The target was a lipoprotein SmpA/OmlA domain-containing protein from unclassified Elusimicrobiota.

Target sequence: MKTFFKLSAFFILLSGAAGCITVGREFSTSTIPGIIIGTTTMNEIRGTYGEPYRKGIDDGDLTWTYVRYRISVFSGNYTRDLYIKFDKAGVVRSYSYNTSFPDEEVSVKP

Starting nanobody sequence: QVQLVESGGGLVQAGGSLRLSCAASGSLSSNSLMGWYRQAPGKQRELVAAINRLDIKPYADSVKGRFTLSRDNAKNTVYLQMNSLKPEDTAVYYCNVKQNPSYWGQGTQVTVSS

Modelled complex:
């Protein structure tokens, strides 16, 4: 029997950003270009992104909203939101993705 | 380029109400957060309330249930309705548009007497 000794208790300090408010949770952003208007379904969206932060109705269409915000006086913007409208069949009618990170600049085809 | 003009501060008795306004001029980005921060003497500036493009409205715990943030998109203006004011709400209140870069108003003083 091989005995493994750990000689140090590591206190991993989670550095919460003091004085900040977080909204929502992290969600996948690399998969967003794979959302296909007229094809991708609610079930596929839920499988990729989990339960939405908010469900709603916009001009009669069901909507799901995914957000991750960190709001602080001292840091720059940390904002990501994904807003998806579905048609009556539960298929993506439209979506918008907004990010505060310059390296995530996303163009949608006209 | 965004300019912010705050108004509505003043002196009020504890338990009273005030309504702050912040009018924005210029173009706001779609990823911006517009809202209110406050700074009391000798303390760090803190978030009070913010609103995003999707009307998600985080509030600081200390003001939740007493303060209400609303927006008038036609006037490009946000409002902070402050009810049940307490002496500890005394601060300079700053409007902010948090985007890249962030923009701040000049501040408006709110003083709550006991």
């Amino acid at each position: 029997m091989k005995t493994f000794f750990k000689l140090s208790a590591f206190f991993i300090l989670l550095s919460g950003a003091a004085g900040c408010i977080t909204v929502g949770r992290e969600f996948s952003t690399s998969t967003i270009p794979g959302i296909i208007i007229g094809t991708t379904t609610m079930n596929e969206i839920r499988g990729t992104y989990g339960e939405p932060y908010r469900k709603g109705i916009d001009d009669g269409d069901l909507t799901w909203t995914y957000v991750r915000y960190r709001i602080s006086v001292f840091s720059g913007n940390y904002t990501r939101d994904l807003y998806i409208k579905f048609d009556k069949a539960g298929v993506v009618r439209s979506y918008s993705y907004n990010t505060s990170f310059p390296d995530e600049e996303v163009s949608v085809k006209p | 380029q965004v300019q912010l003009v705050e108004s509505g501060g003043g002196l009020v008795q504890a338990g009273g109400s005030l309504r702050l306004s912040c009018a924005a001029s210029g173009s706001l980005s779609s990823n911006s957060l517009m809202g209110w921060y406050r700074q009391a003497p000798g303390k760090q500036r803190e978030l009070v309330a913010a609103i995003n493009r999707l009307d998600i409205k985080p509030y600081a715990d200390s003001v939740k249930g007493r303060f209400t943030l609303s927006r008038d998109n036609a006037k490009n203006t946000v409002y902070l309705q402050m009810n049940s004011l307490k002496p500890e709400d005394t601060a300079v209140y700053y409007c902010n548009v948090k985007q890249n870069p962030s923009y701040w108003g000049q501040g408006t003083q709110v003083t709550v007497s006991s």

All structures and binding outcomes described here were predicted by a model rather than measured.

The first design made two swaps in the binder, S30K in CDR1 and R53Q in CDR2. S30 had hydrogen-bonded to target N98, while R53 had formed a salt bridge with target D81, hydrogen-bonded to S96 and rested against N98. The calculation strongly disfavored the pair and could not place the binder reliably. Losing the salt bridge was a plausible cause, but the two effects could not be separated.

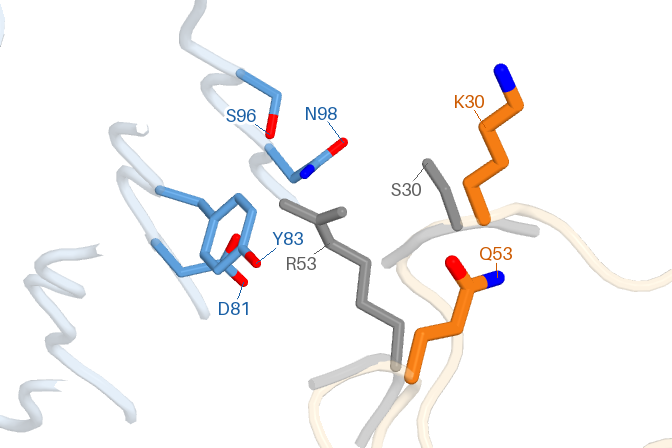
S30K and R53Q, with old side chains in gray, new ones in orange, and target D81, Y83, S96 and N98 in blue. Throughout, dashed lines are the polar contacts of just the one model drawn; some don't hold up in repeat predictions, and the text doesn't count them.

Again from the starting sequence, N31T changed a CDR1 residue that had hydrogen-bonded with target T79 and T99 and lain against T99 and S100. The calculation was indifferent, and the swap was not kept. T31 made a backbone hydrogen bond to target N77 and touched N98 and T99, apparently an even trade.

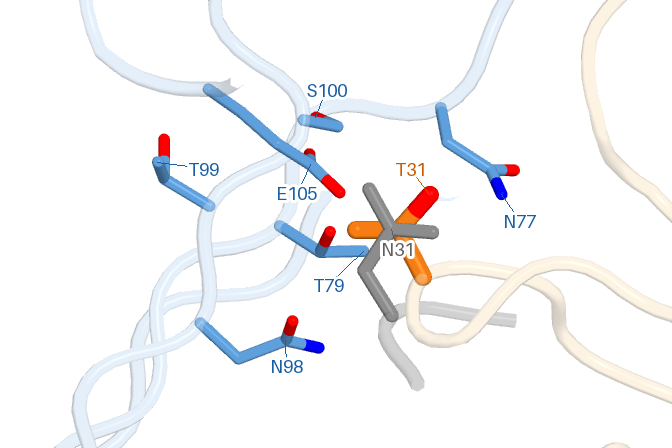
N31T beside target N77, T79, N98, T99 and S100.

D55W in CDR2 was paired with N100V in CDR3. D55 had only grazed target R54, and N100 had hydrogen-bonded to the backbone of target S100. This design was heavily disfavored. No dependable binding arrangement emerged, so it was unclear which polar-to-hydrophobic change mattered.

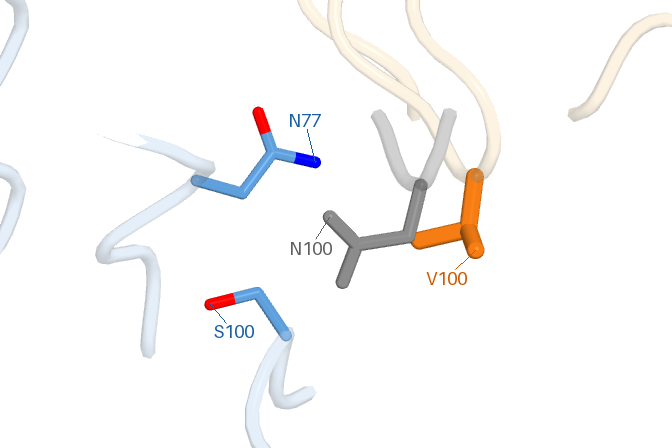
N100V, overlaid on the earlier design's pose, near target N77 and S100.

A50H enlarged a CDR2 residue that had made no consistent contact with the target. The calculation disfavored it and left the binder's position uncertain. Histidine may have been too bulky for the site, although no contacts were available to confirm this.

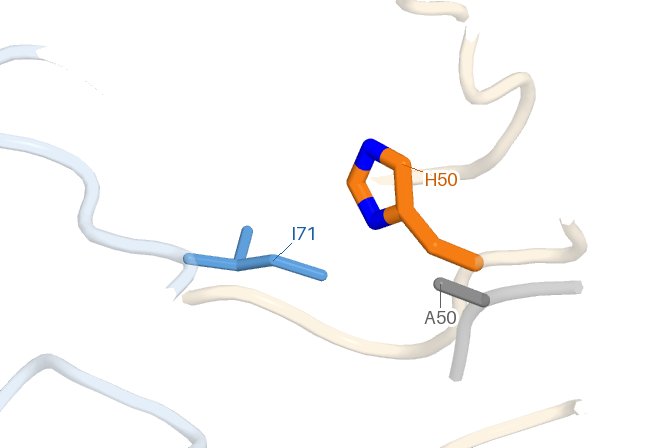
A50H next to target I71.

The next design combined R53F with Q99L in CDR3. R53 had engaged target D81, S96 and N98, and the backbone of Q99 had hydrogen-bonded to target N77. The combination was strongly disfavored, with no trustworthy placement on the target. Phenylalanine cannot pair with an acidic side chain as arginine does, which may have contributed, though Q99L could also have played a part.

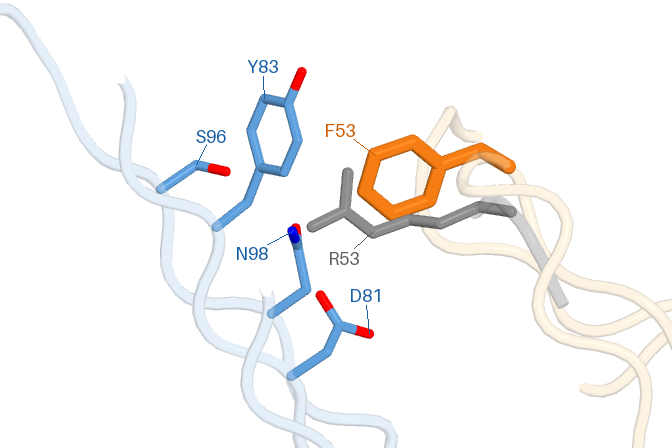
R53F among target D81, Y83, S96 and N98.

Q99N shortened the binder residue whose backbone had bonded to target N77. It was neither favored nor disfavored, so the starting sequence remained the working design. N99 only brushed target N77, suggesting that the hydrogen bond had been worth little.

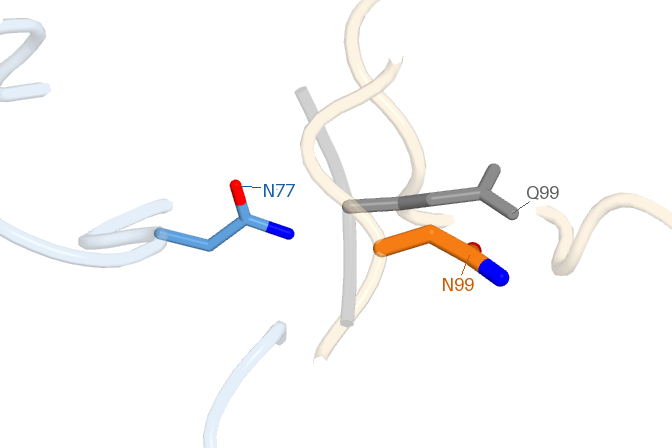
Q99N alongside target N77.

In CDR2, N52F replaced an asparagine that had hydrogen-bonded to target Y69 and leaned on it. The calculation favored the swap, and it entered the working design. F52 lay against target Y69, I71 and T79. Nearby, binder R53 gained a backbone hydrogen bond to target Y69 and binder I56 reached target R54 and Y69, while CDR1 gave up some contacts. Covering this largely nonpolar strand surface with a ring probably outweighed the lost polar bond.

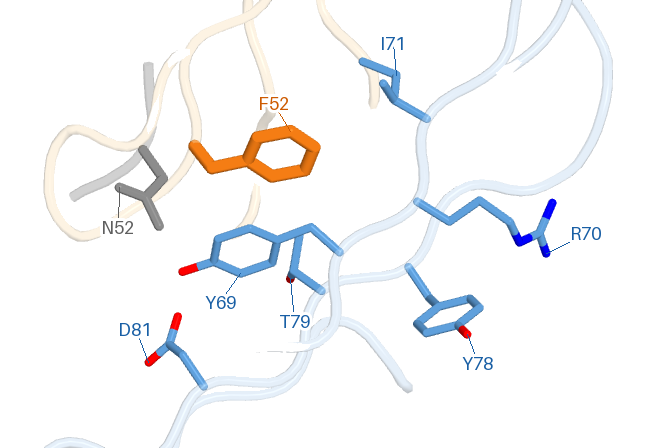
N52F facing target Y69, I71 and T79.

N31T was then tried with F52 in place, where N31 had hydrogen-bonded to the backbone of target T99. The calculation showed no real preference, and asparagine stayed. T31 touched target S100 and bonded through its backbone to N77, which seemed to compensate for the lost bond.

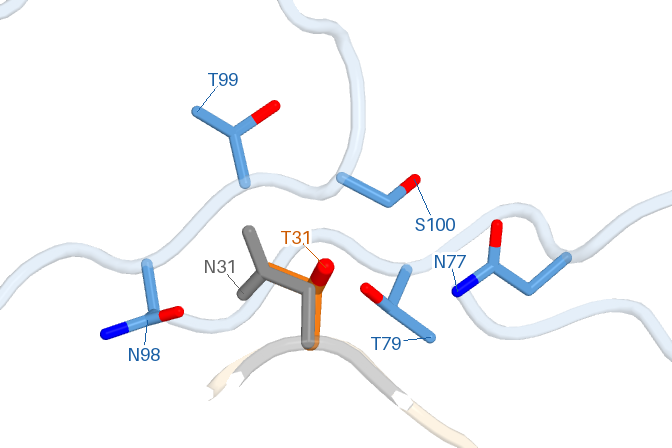
N31T with target N77, T79, N98, T99 and S100.

K98Y altered a CDR3 lysine that had touched target I71 and hydrogen-bonded to the backbone of S72 and V73. This swap was disfavored. Y98 rested against target N77 instead, probably too little to make up for what the lysine had provided.

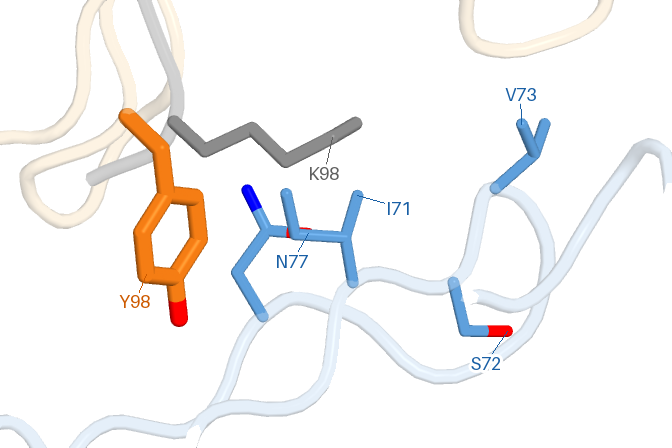
K98Y near target I71, S72, V73 and N77.

F52H exchanged the binder ring that had covered target Y69, I71 and T79 for a smaller, more polar one. The calculation disfavored the histidine. H52 hydrogen-bonded to target Y69 and T79 but no longer reached I71, and binder R53 lost its backbone bond to target Y69. The site appeared to value nonpolar coverage over hydrogen bonds.

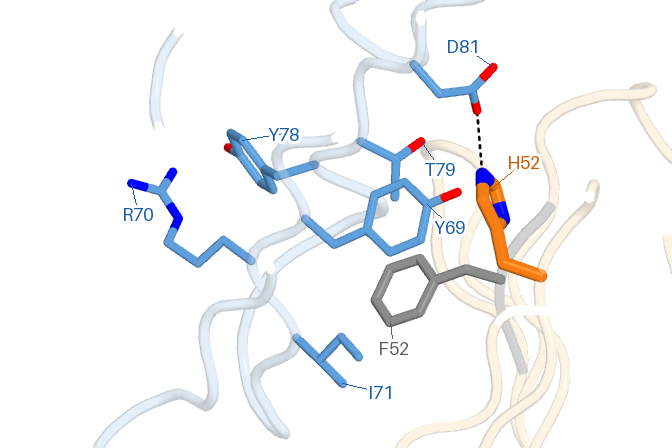
F52H against target Y69, I71 and T79.

In CDR1, L33I reshaped a side chain that had sat against target N77 and T79. It was favored by the calculation and joined F52 in the working design. I33 kept those neighbors and added target I71, so branching closer to the backbone likely gave a better fit to the same patch that F52 covered.

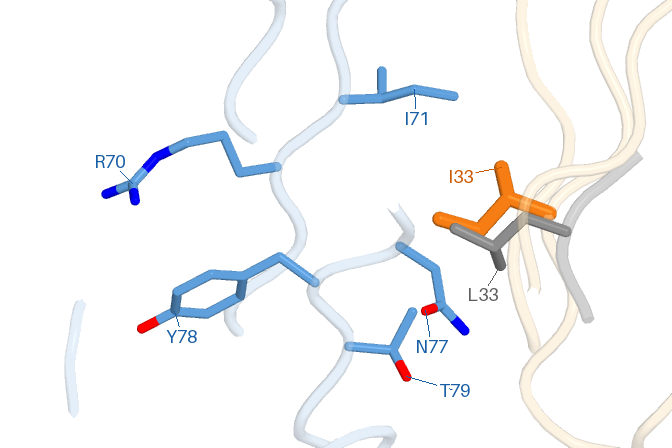
L33I beside target I71, N77 and T79.

N31T was applied to this working design, in which N31 had hydrogen-bonded with target N77, T79 and T99 and touched S100. The result was neutral, and the swap was set aside. T31 kept the backbone bond to target N77 and met T79 and S100, while binder I33 and F52 lost touch with target T79. Contacts seemed to be redistributed without net benefit.

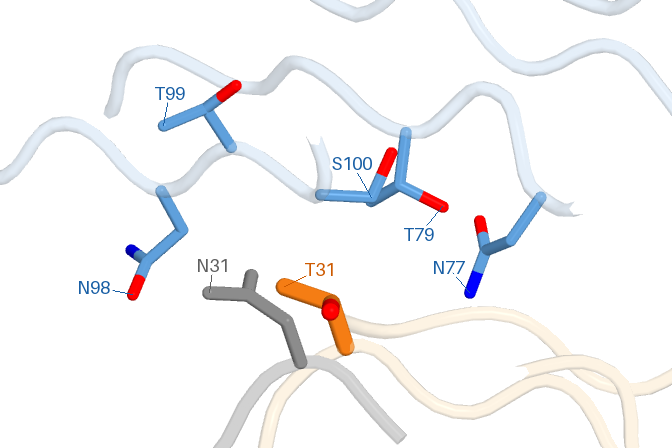
N31T among target N77, T79, N98, T99 and S100.

A50Y and R53N came together in CDR2. A50 had by now touched target I71, and R53 had held its salt bridge to target D81, a backbone bond to Y69 and contact with N98. The calculation disfavored this design by a wide margin. Y50 still met target I71, but N53 offered D81 only a hydrogen bond, and the binder shifted, losing contacts with target N77 and V73. Either the missing charge or the added bulk could have been responsible.

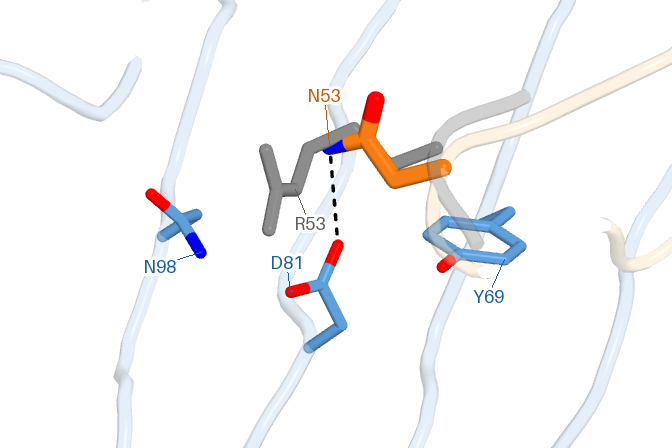
R53N near target Y69, D81 and N98.

P58M changed a CDR2 proline that had rested on target I21 and V23. The two versions came out about level, so proline remained. M58 touched the same residues, while binder F52 traded target T79 for V23. A flexible hydrophobic chain apparently added little here.

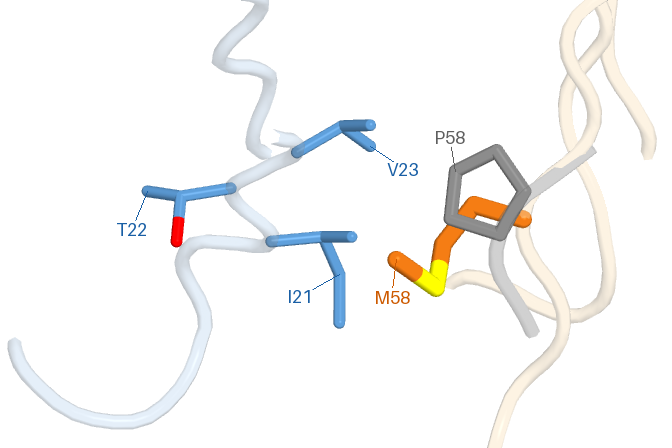
P58M alongside target I21, T22 and V23.

Another design joined N31T with P58W. N31 had contacted target N77, T79, T99 and S100, and P58 had lain on target I21 and V23. The pair was favored, and both swaps passed into the working design. T31 touched only target S100, W58 kept the proline's partners, and contacts elsewhere with target N77 and V73 disappeared, so the contacts alone did not explain the gain. Because N31T had been neutral on the same background, tryptophan was the likely source, perhaps by covering the hydrophobic pair more fully.

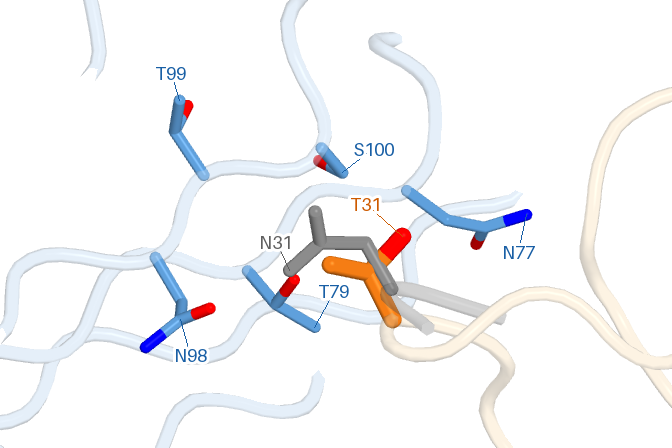
N31T next to target N77, T79, N98, T99 and S100.

F52S was combined with L54I in CDR2. F52 had covered target V23, Y69 and I71, while L54 had touched target D81 and made a backbone bond to R54. The calculation strongly disfavored the result. I54 kept the leucine's contacts, but S52 reached only target Y69, the binder moved, and its R53 lost the salt bridge to target D81. This fitted a need for a nonpolar ring at position 52, although L54I was never tested alone.

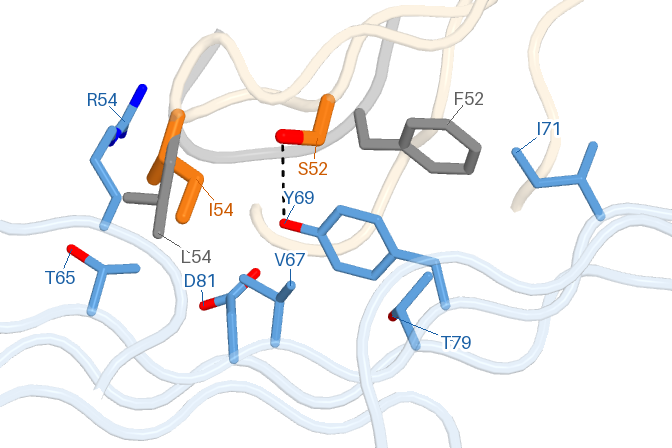
F52S and L54I with target R54, Y69, I71 and D81.

L54F was paired with K98D. L54 had contacted target R54 and D81, and K98 had leaned on target I71. This design was favored by the calculation and became the working design. F54 retained the backbone bond to target R54 and spread across T65, D81 and Y83, while D98 hydrogen-bonded to target N77. Binder S30 regained hydrogen bonding to target N98, though binder R53 lost its backbone bond to target Y69. Broader ring contact, the new polar bond or both may have helped.

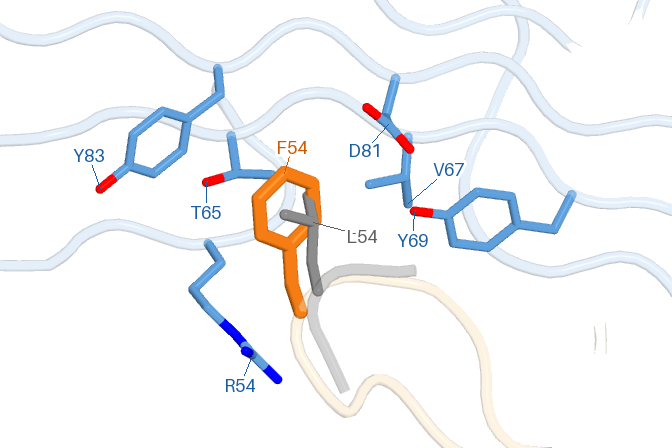
L54F facing target R54, T65, D81 and Y83.

That design, carrying N31T, L33I, N52F, L54F, P58W and K98D, was the best overall. The calculation strongly favored it over the start and modelled its interface with confidence.

Final sequence: QVQLVESGGGLVQAGGSLRLSCAASGSLSSTSIMGWYRQAPGKQRELVAAIFRFDIKWYADSVKGRFTLSRDNAKNTVYLQMNSLKPEDTAVYYCNVDQNPSYWGQGTQVTVSS

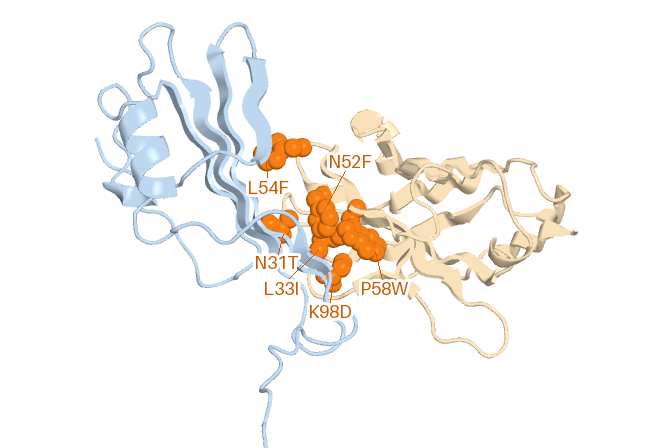
The final complex, with the target in pale blue, the binder in pale orange and side chains that differ from the start as orange spheres.

Overall, the predictions favored a binder that covered the target's strands with nonpolar side chains, mainly from CDR2. The clearest preferences were phenylalanine at binder position 52, over target V23, Y69 and I71, and isoleucine at 33, against target I71 and T79. Binder W58 covered target I21 and V23, and the unchanged I56 lay on target Y53, R54, V67 and Y69. Binder F54 and D98 were supported only as a pair.

Around that core, the favored design kept binder R53 paired with target D81, and polar side chains at binder positions 30 and 98 bonded to target N98 and N77, respectively. Binder positions 31 and 99 tolerated conservative swaps. The predictions argued against polar residues at 52, tyrosine at 98 and probably bulky rings at 50. Every design that replaced binder R53 was strongly disfavored, though each also carried a second swap.